Interviewer: How does a small helical protein hold on to a surface where exposed hydrophobic side chains lie among acidic ones? That is the problem posed by this Hpt domain-containing protein from Rhodobacterales.

The target sequence is: MMNEQMIPGIGRIRARFLEMLPDRLNELEDFFAEMQEDSLDMEALDQSQGILHKIAGTAGTLGLQELGDMARTCENNIVGLMKNGTPDLEQVFIDLGRFFAIAEEALEDWPVAQAKYA

The starting minibinder, 66 residues long, is: SEKEERAEFLRPIFPALEAFVEAFEDAMEKSPPPSPERRRRMERRLDKFQSRLNKMKKKYEEEEEQ

Modelled complex:
Amino acid sequence: MMNEQMIPGIGRIRARFLEMLPDRLNELEDFFAEMQEDSLDMEALDQSQGILHKIAGTAGTLGLQELGDMARTCENNIVGLMKNGTPDLEQVFIDLGRFFAIAEEALEDWPVAQAKYA
Amino acid sequence: SEKEERAEFLRPIFPALEAFVEAFEDAMEKSPPPSPERRRRMERRLDKFQSRLNKMKKKYEEEEEQ
């Protein structure tokens, strides 16, 4: 089992990542809450995929594995939706709801856990 | 056949919005209680999706009355 103190300064890197995270969530929220059924905005979907891709590639190395795994699931869903319409829109939204909750939980839990290693 | 085309063409955006709200709320219930600031942010996010759902419900109900 890996110790959270294996990389000096990782706590500061995680804090910076989490400080930026709300803005990324707001961008995703704006797109998906306002999505129109008859006018998929492929540019917005592509931008959303990019946001999720970065989170998926970064979060795990910062000890935020659940967040990173869920971001990857959401990214893959968007890629499939754009490519061939699968998974369906309902599944895309289900996984996004879970992702948002995991992200908001990480914003709360991380400052408390990080204080133990200051 | 216009009705059939609308049914086949229409993405299930309404059930998708419902699914988001349900999934988000369910995951929040399984998480530790948020700080007041996080609670307000989470509620604002939910309200945005719920407001969209409410607008769609009103539109559907008005169409049925005609």

Designer: Every structure and outcome here is a computer prediction, with nothing measured. In the starting model, the binder's first helix covers target F93, G97 and F100, while its second presents basic side chains to target E29, D30, E104 and E108. Each mutant is compared with the running best, initially this design.

Interviewer: Take binder mutations R11K, R38S and R52L. R11 grazes target E37, R38 forms a salt bridge with E108, and R52 hydrogen-bonds to the backbone of A33 and M35. Gain, loss or neutral?

Designer: A large predicted loss, with no reliable pose. Serine cannot replace the salt bridge, nor leucine the hydrogen bonds, so either could be responsible.

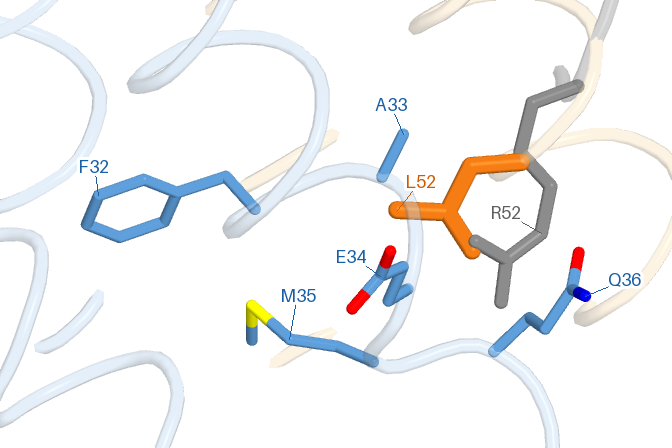
R52L beside target A33, E34 and M35, with the old side chain gray, the new one orange and target residues blue. The close-ups each come from a single predicted structure, whose polar contacts are dashed; the description keeps to bonds found in a majority of the models.

Interviewer: With A16H, L17I and P34H, would the binder lose grip? A16 rests against target L89 and F93, L17 meets F93, and P34 brushes E108.

Designer: Yes, its predicted grip loosens sharply. Yet H16 adds a hydrogen bond to the target's E90 backbone, I17 keeps F93, and the H34 backbone bonds to E108. These contacts don't explain the drop.

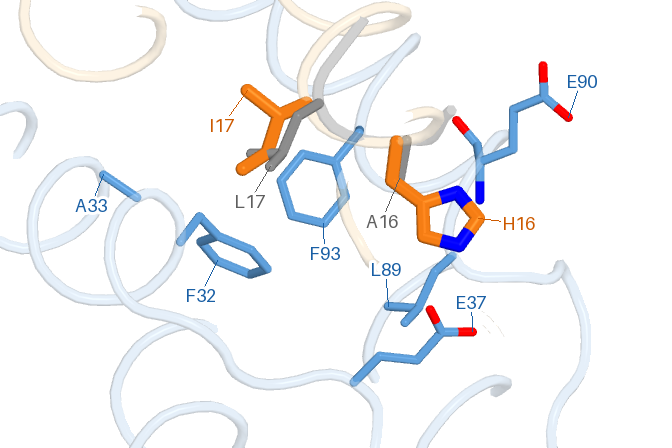
A16H and L17I near target L89, E90 and F93.

Interviewer: Is binding preserved with F24L, A27F and R45K? F24 covers target G97, F100 and A101, and A27 just reaches A101. R45 bridges E29 and E104 and hydrogen-bonds to N26.

Designer: No, predicted binding is greatly reduced, and the placement is uncertain. Lysine keeps the charge but may be unable to serve all the partners of arginine's branched tip. The other mutations could also spoil the fit around A101.

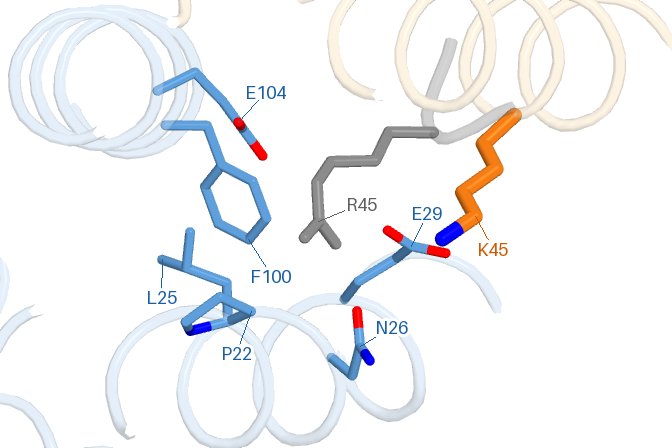
R45K overlaid on the earlier pose, near target N26, E29 and E104.

Interviewer: How would you label F9R, P34M and R52V? F9 lies against target D38, P34 skims E108, and R52 bonds to the target backbone.

Designer: A large computed loss. R9 makes a salt bridge with D38 and M34 still skims E108, but V52 loses steady contact, and binder S31 loses its bond to E105. The new charge pair apparently cannot compensate.

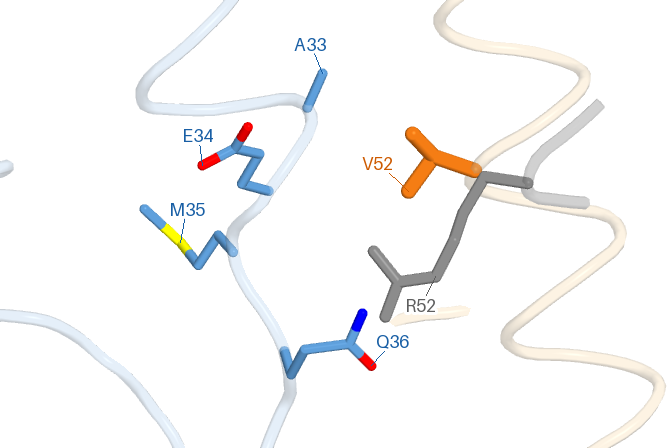
R52V beside target A33, E34 and M35.

Interviewer: Would R11K, A23L and R38Y loosen its hold? R11 is marginal at target E37, A23 sits against I94, and R38 pairs with E108.

Designer: Yes, severely in the prediction, which finds no dependable arrangement. Tyrosine removes a positive charge beside acidic residues, and leucine may crowd I94.

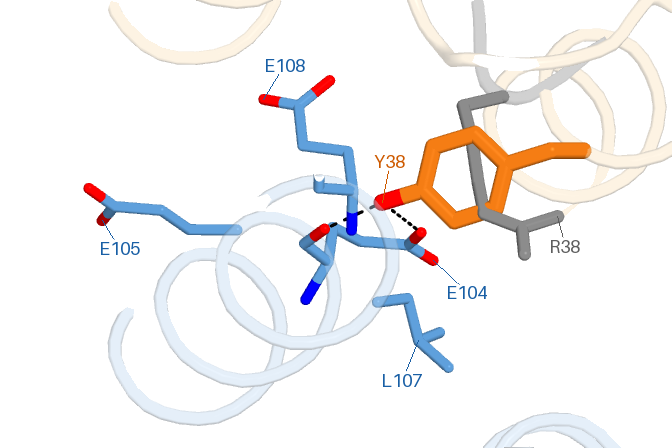
R38Y near target E104, E105 and E108.

Interviewer: Does binding survive L10S, L17I and P32K? L10 has only a slight contact with target E37, L17 meets F93, and P32 grazes E105.

Designer: It is predicted to survive and improve, making this the running best. S10 has no lasting contact, I17 keeps F93, and K32 forms a salt bridge with target D109. Binder M56 and Y60 now reach E37, though S31 loses its bond to E105. The added charge pair plausibly helps, but no mutation is isolated.

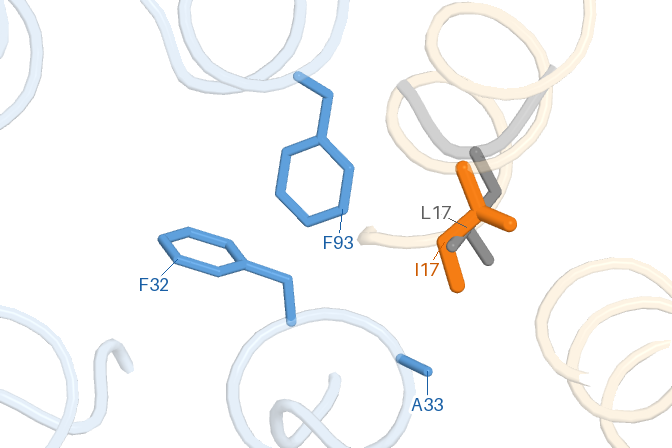
L17I near target F32, A33 and F93.

Interviewer: From there, are R6Y, I13R and R38Y a gain, a loss or neutral? R6 touches target D38, I13 nestles against M35, E37 and L89, and R38 now bridges E104 and E108.

Designer: A heavy predicted loss, with a shifted pose. Y6 and R13 make no stable contact, and Y38 lies along the glutamates without salt bridges. Losing both a hydrophobic contact and charge pairing probably outweighs the new bonds from binder R41 and R52.

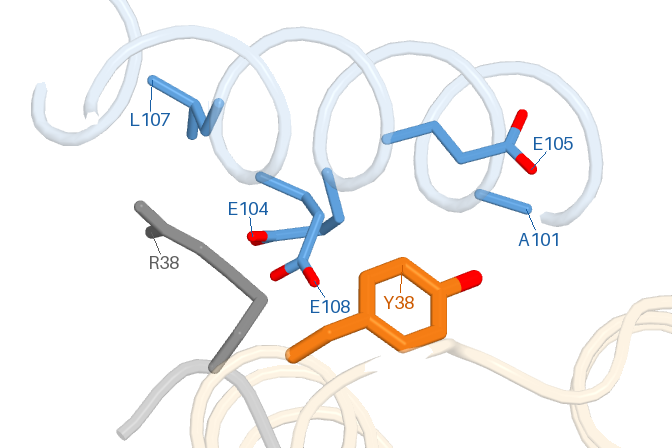
R38Y beside target E104, E105 and E108.

Interviewer: Would F24H, R41N and K48Y weaken the grip? F24 covers target G97, F100 and A101, R41 leans on E104, and K48 pairs with E29 and D30.

Designer: Yes, the modelled grip is far weaker, and no pose is trustworthy. A more polar ring faces the hydrophobic patch while positive charges disappear, and either could hurt.

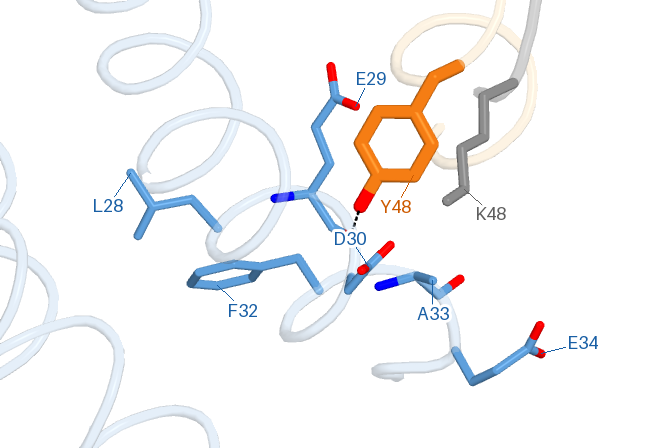
K48Y near target E29, D30 and A33.

Interviewer: Is binding retained with R38M, R52K and M56R? R38 bridges target E104 and E108, R52 bonds to the A33 and M35 backbone, and M56 touches E37.

Designer: No, it is predicted to fall steeply. R56 gains a salt bridge with E37, but M38 lies against the glutamates uncharged, and K52 keeps only the bond to M35. This suggests that a long side chain alone cannot replace these arginines.

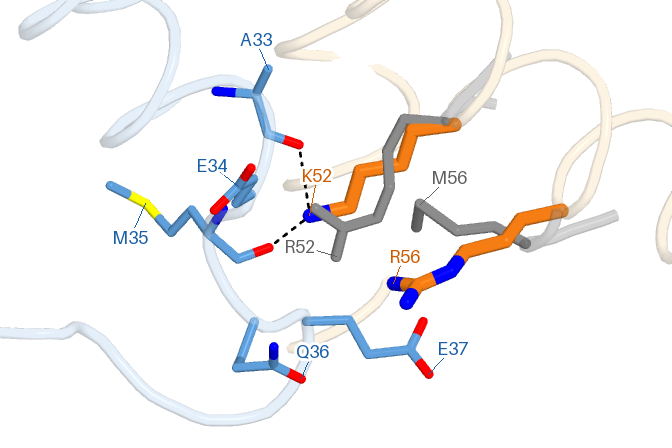
R52K and M56R near target A33, M35 and E37.

Interviewer: What label goes on I13L, S35G and K48R? I13 contacts target M35, E37 and L89. S35 bonds to E108 through both side chain and backbone, and K48 pairs with E29 and D30.

Designer: A predicted gain, and this mutant becomes the running best. L13 also reaches F93, G35 keeps the backbone bond, and R48 adds a salt bridge with E34. Binder K59 pairs with E37 too. Fuller hydrophobic contact and wider charge pairing may both contribute.

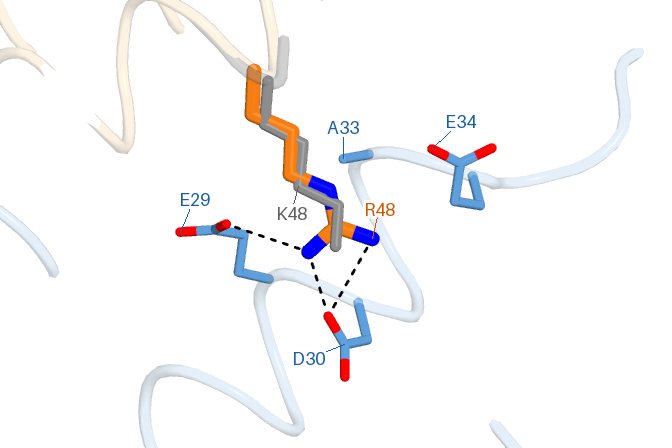
K48R among target E29, D30, A33 and E34.

Interviewer: Would R6K, F9M and M56H cost it grip? R6 and F9 now have no consistent target contact, while M56 rests on E37.

Designer: Yes, the computed grip loosens. K6 touches target D38, M9 touches L40, and H56 hydrogen-bonds to E37. However, binder Y60 loses its hydrogen bond and contact with E37, which may make this a poor exchange.

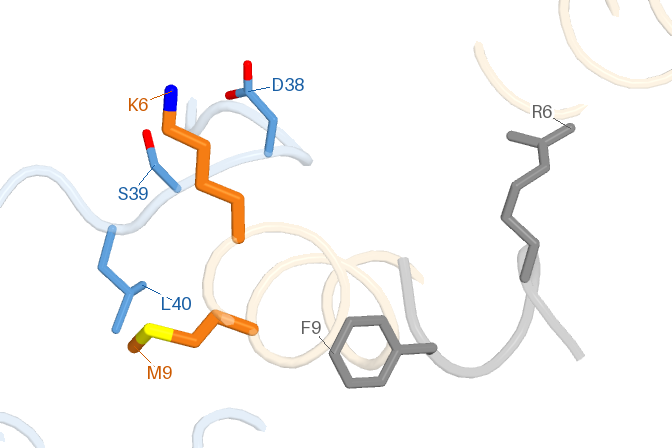
F9M and R6K near target D38 and L40, with the old binder overlaid on the new pose.

Interviewer: Is binding preserved with F9M, A19G and K59R? F9 is disengaged, A19 touches target I94, and K59 pairs with E37.

Designer: Yes, essentially preserved in the prediction, so the running best stays. M9 remains disengaged, G19 only grazes I94, and R59 keeps the salt bridge. Either basic residue seems adequate there.

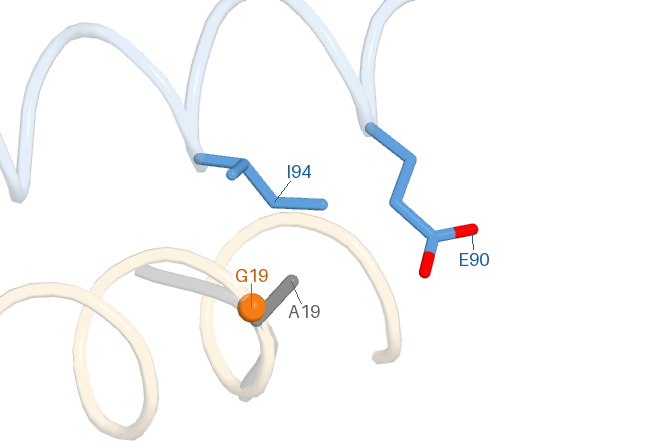
A19G beside target E90 and I94.

Interviewer: Classify S31A, R45W and F49D. S31 brushes target E105, R45 links N26, E29 and E104, and F49 lies against E29, F32 and A33.

Designer: A large predicted loss, without a credible pose. Tryptophan cannot make R45's salt bridges, and aspartate replaces a hydrophobic ring with negative charge near E29, so repulsion is plausible.

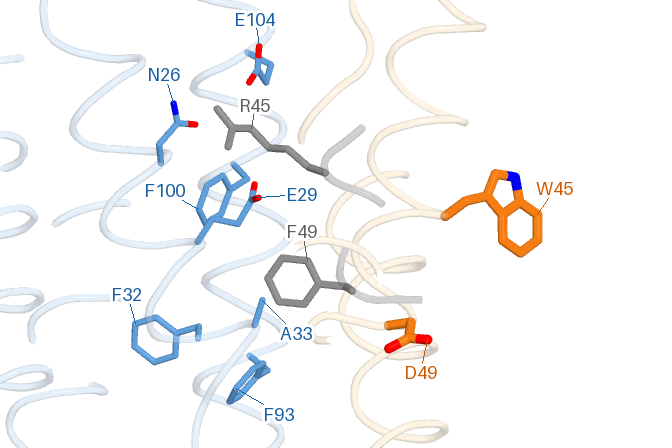
R45W and F49D overlaid on the earlier pose, near target E29, F32 and E104.

Interviewer: Would the hold slacken with K32R, R41Y and R48Y? K32 pairs with target D109, R41 with E104, and R48 with E29, D30 and E34.

Designer: Yes, the predicted hold slackens drastically, leaving the placement unresolved. K32R conserves charge, so I suspect the tyrosines, which cannot form salt bridges.

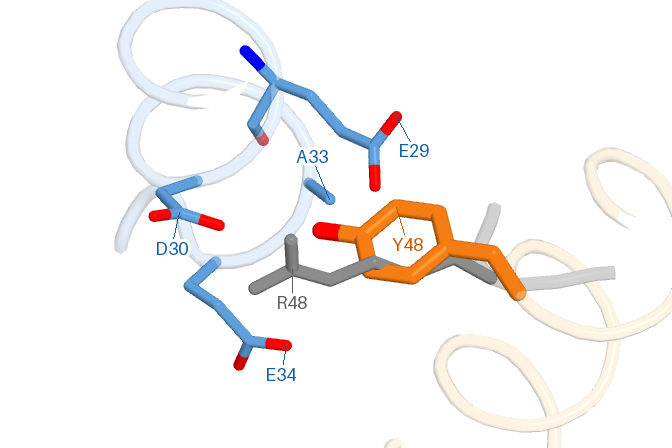
R48Y overlaid on the earlier pose, near target E29, D30 and E34.

Interviewer: Does binding hold up with E5R, F9M and D47A? None of the original residues touches the target steadily.

Designer: Yes, it is predicted to be about the same, and the running best is unchanged. R5 and A47 make no lasting contact, and M9 just brushes target L40. Making the binder more positive seems to achieve little without partners in reach.

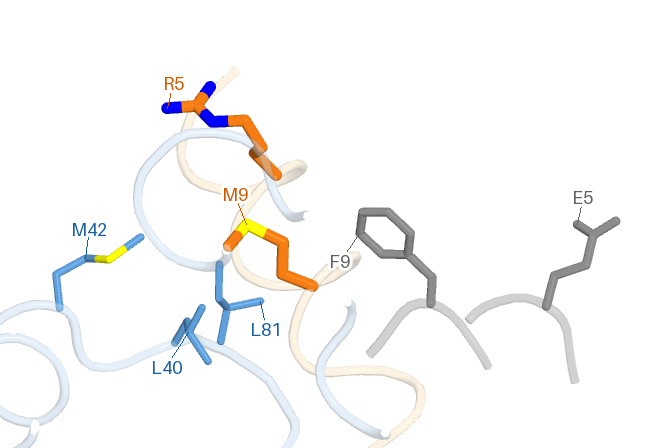
F9M and E5R with target L40, M42 and L81, the old binder overlaid on the new pose.

Interviewer: Gain, loss or neutral for A16N, I17L and R41K? A16 sits against target L89 and F93, I17 meets F93, and R41 pairs with E104.

Designer: A large modelled loss, with no settled pose. Leucine at 17 fits in the starting design, so suspicion falls more on polar asparagine facing hydrophobic residues, or on lysine's shorter reach.

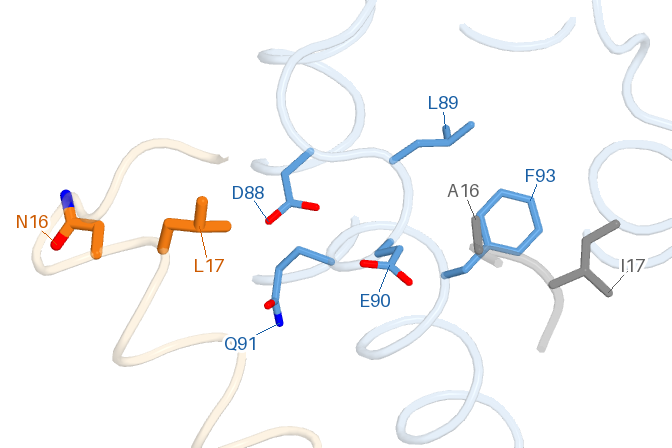
A16N and I17L overlaid on the earlier pose, near target L89 and F93.

Interviewer: Would R38H, M42T and Y60H make it lose grip? R38 pairs with target E108, M42 contacts A101 and E104, and Y60 hydrogen-bonds to E37.

Designer: Yes, its predicted grip is much looser, and the pose is unreliable. All the replacements are shorter and may miss their partners, and histidine is mostly uncharged at neutral pH.

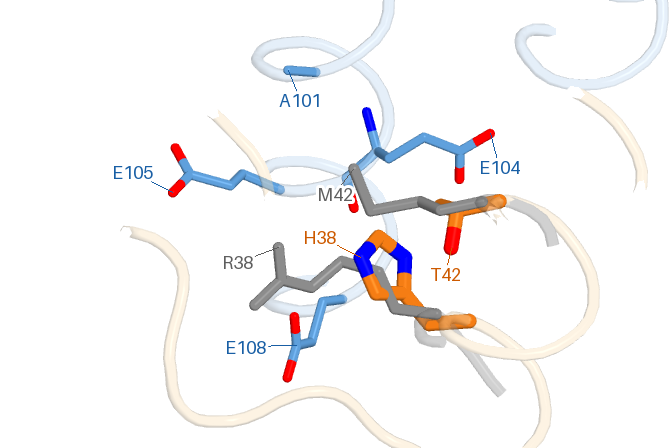
R38H and M42T near target A101, E104 and E108.

Interviewer: Is binding maintained with L13Y, A16E and F24L? L13 contacts target M35, E37, L89 and F93, A16 meets L89 and F93, and F24 covers G97, F100 and A101.

Designer: No, predicted binding is reduced. L24 keeps the same partners and E16 adds contact with target E90, but Y13 disengages and binder I17 loses F93. Tyrosine may fit poorly, and E16 brings like charges together.

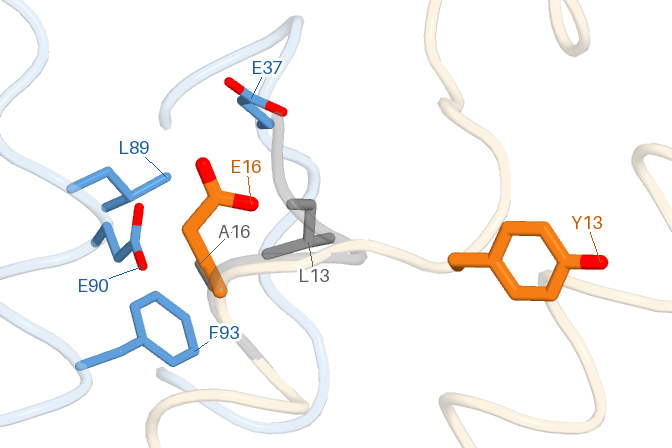
L13Y and A16E near target L89, E90 and F93, with the old binder overlaid on the new pose.

Interviewer: How would you label F20I, A23K and F24Y? F20 spans target F93, L96, G97 and F100, A23 touches I94, and F24 covers G97, F100 and A101.

Designer: A large predicted loss, with no convincing pose. Glycine leaves room on the target helix for a flat ring, which isoleucine may fill poorly. Lysine and tyrosine's hydroxyl also bring polarity to a hydrophobic surface.

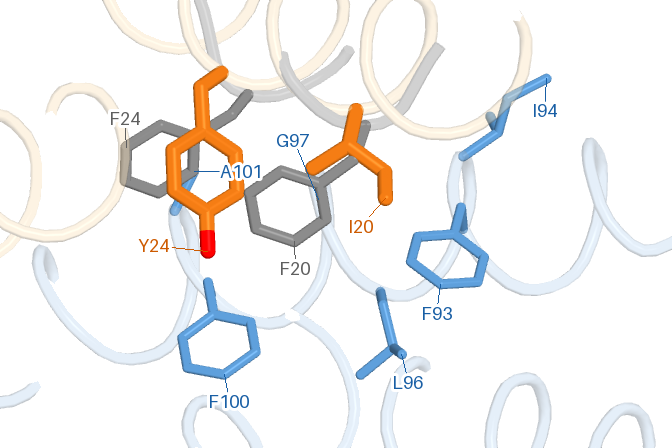
F20I and F24Y overlaid on the earlier pose, near target F93, G97 and F100.

Interviewer: Which design comes out best overall?

Designer: The one carrying L10S, L17I and P32K together with I13L, S35G and K48R. It is predicted to bind better than the start, and its modelled interface is confident.

Its sequence is: SEKEERAEFSRPLFPAIEAFVEAFEDAMEKSKPPGPERRRRMERRLDRFQSRLNKMKKKYEEEEEQ

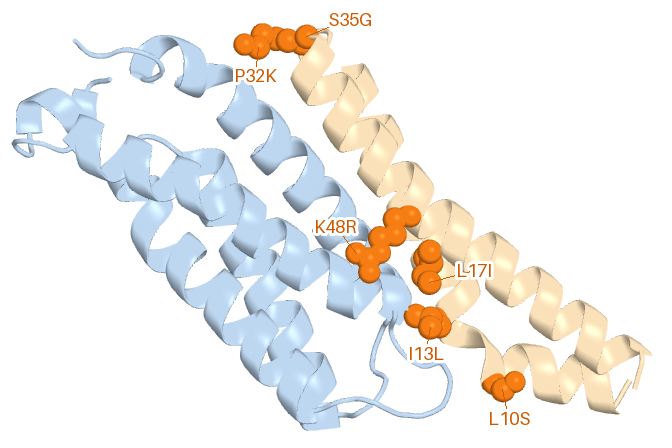
The final complex, target pale blue and binder pale orange, with side chains that differ from the start as orange spheres.

Interviewer: What does this target want from a binder?

Designer: The predictions favor a hydrophobic center bordered by well-placed positive charges. Binder F20 and F24 cover the patch around target G97 and F100, aliphatic L13 and I17 meet F93, and F49 lies against F32. Alanines at binder 16 and 23 suit the close approach to L89 and I94.

Around that center, they favor arginine at binder 38, 41, 45 and 48, facing target E108, E104, E29, D30 and E34, and at 52 for backbone hydrogen bonds. Binder K32 pairs with D109, while M56, Y60 and a basic residue at 59 gather around E37.

They disfavor polar or bulky replacements in the center, and giving up those arginines, even for lysine, though every such mutation comes with others that could share the blame. Outlying binder positions 5, 9 and 47 appear tolerant, and an added contact is no guarantee of stronger predicted binding.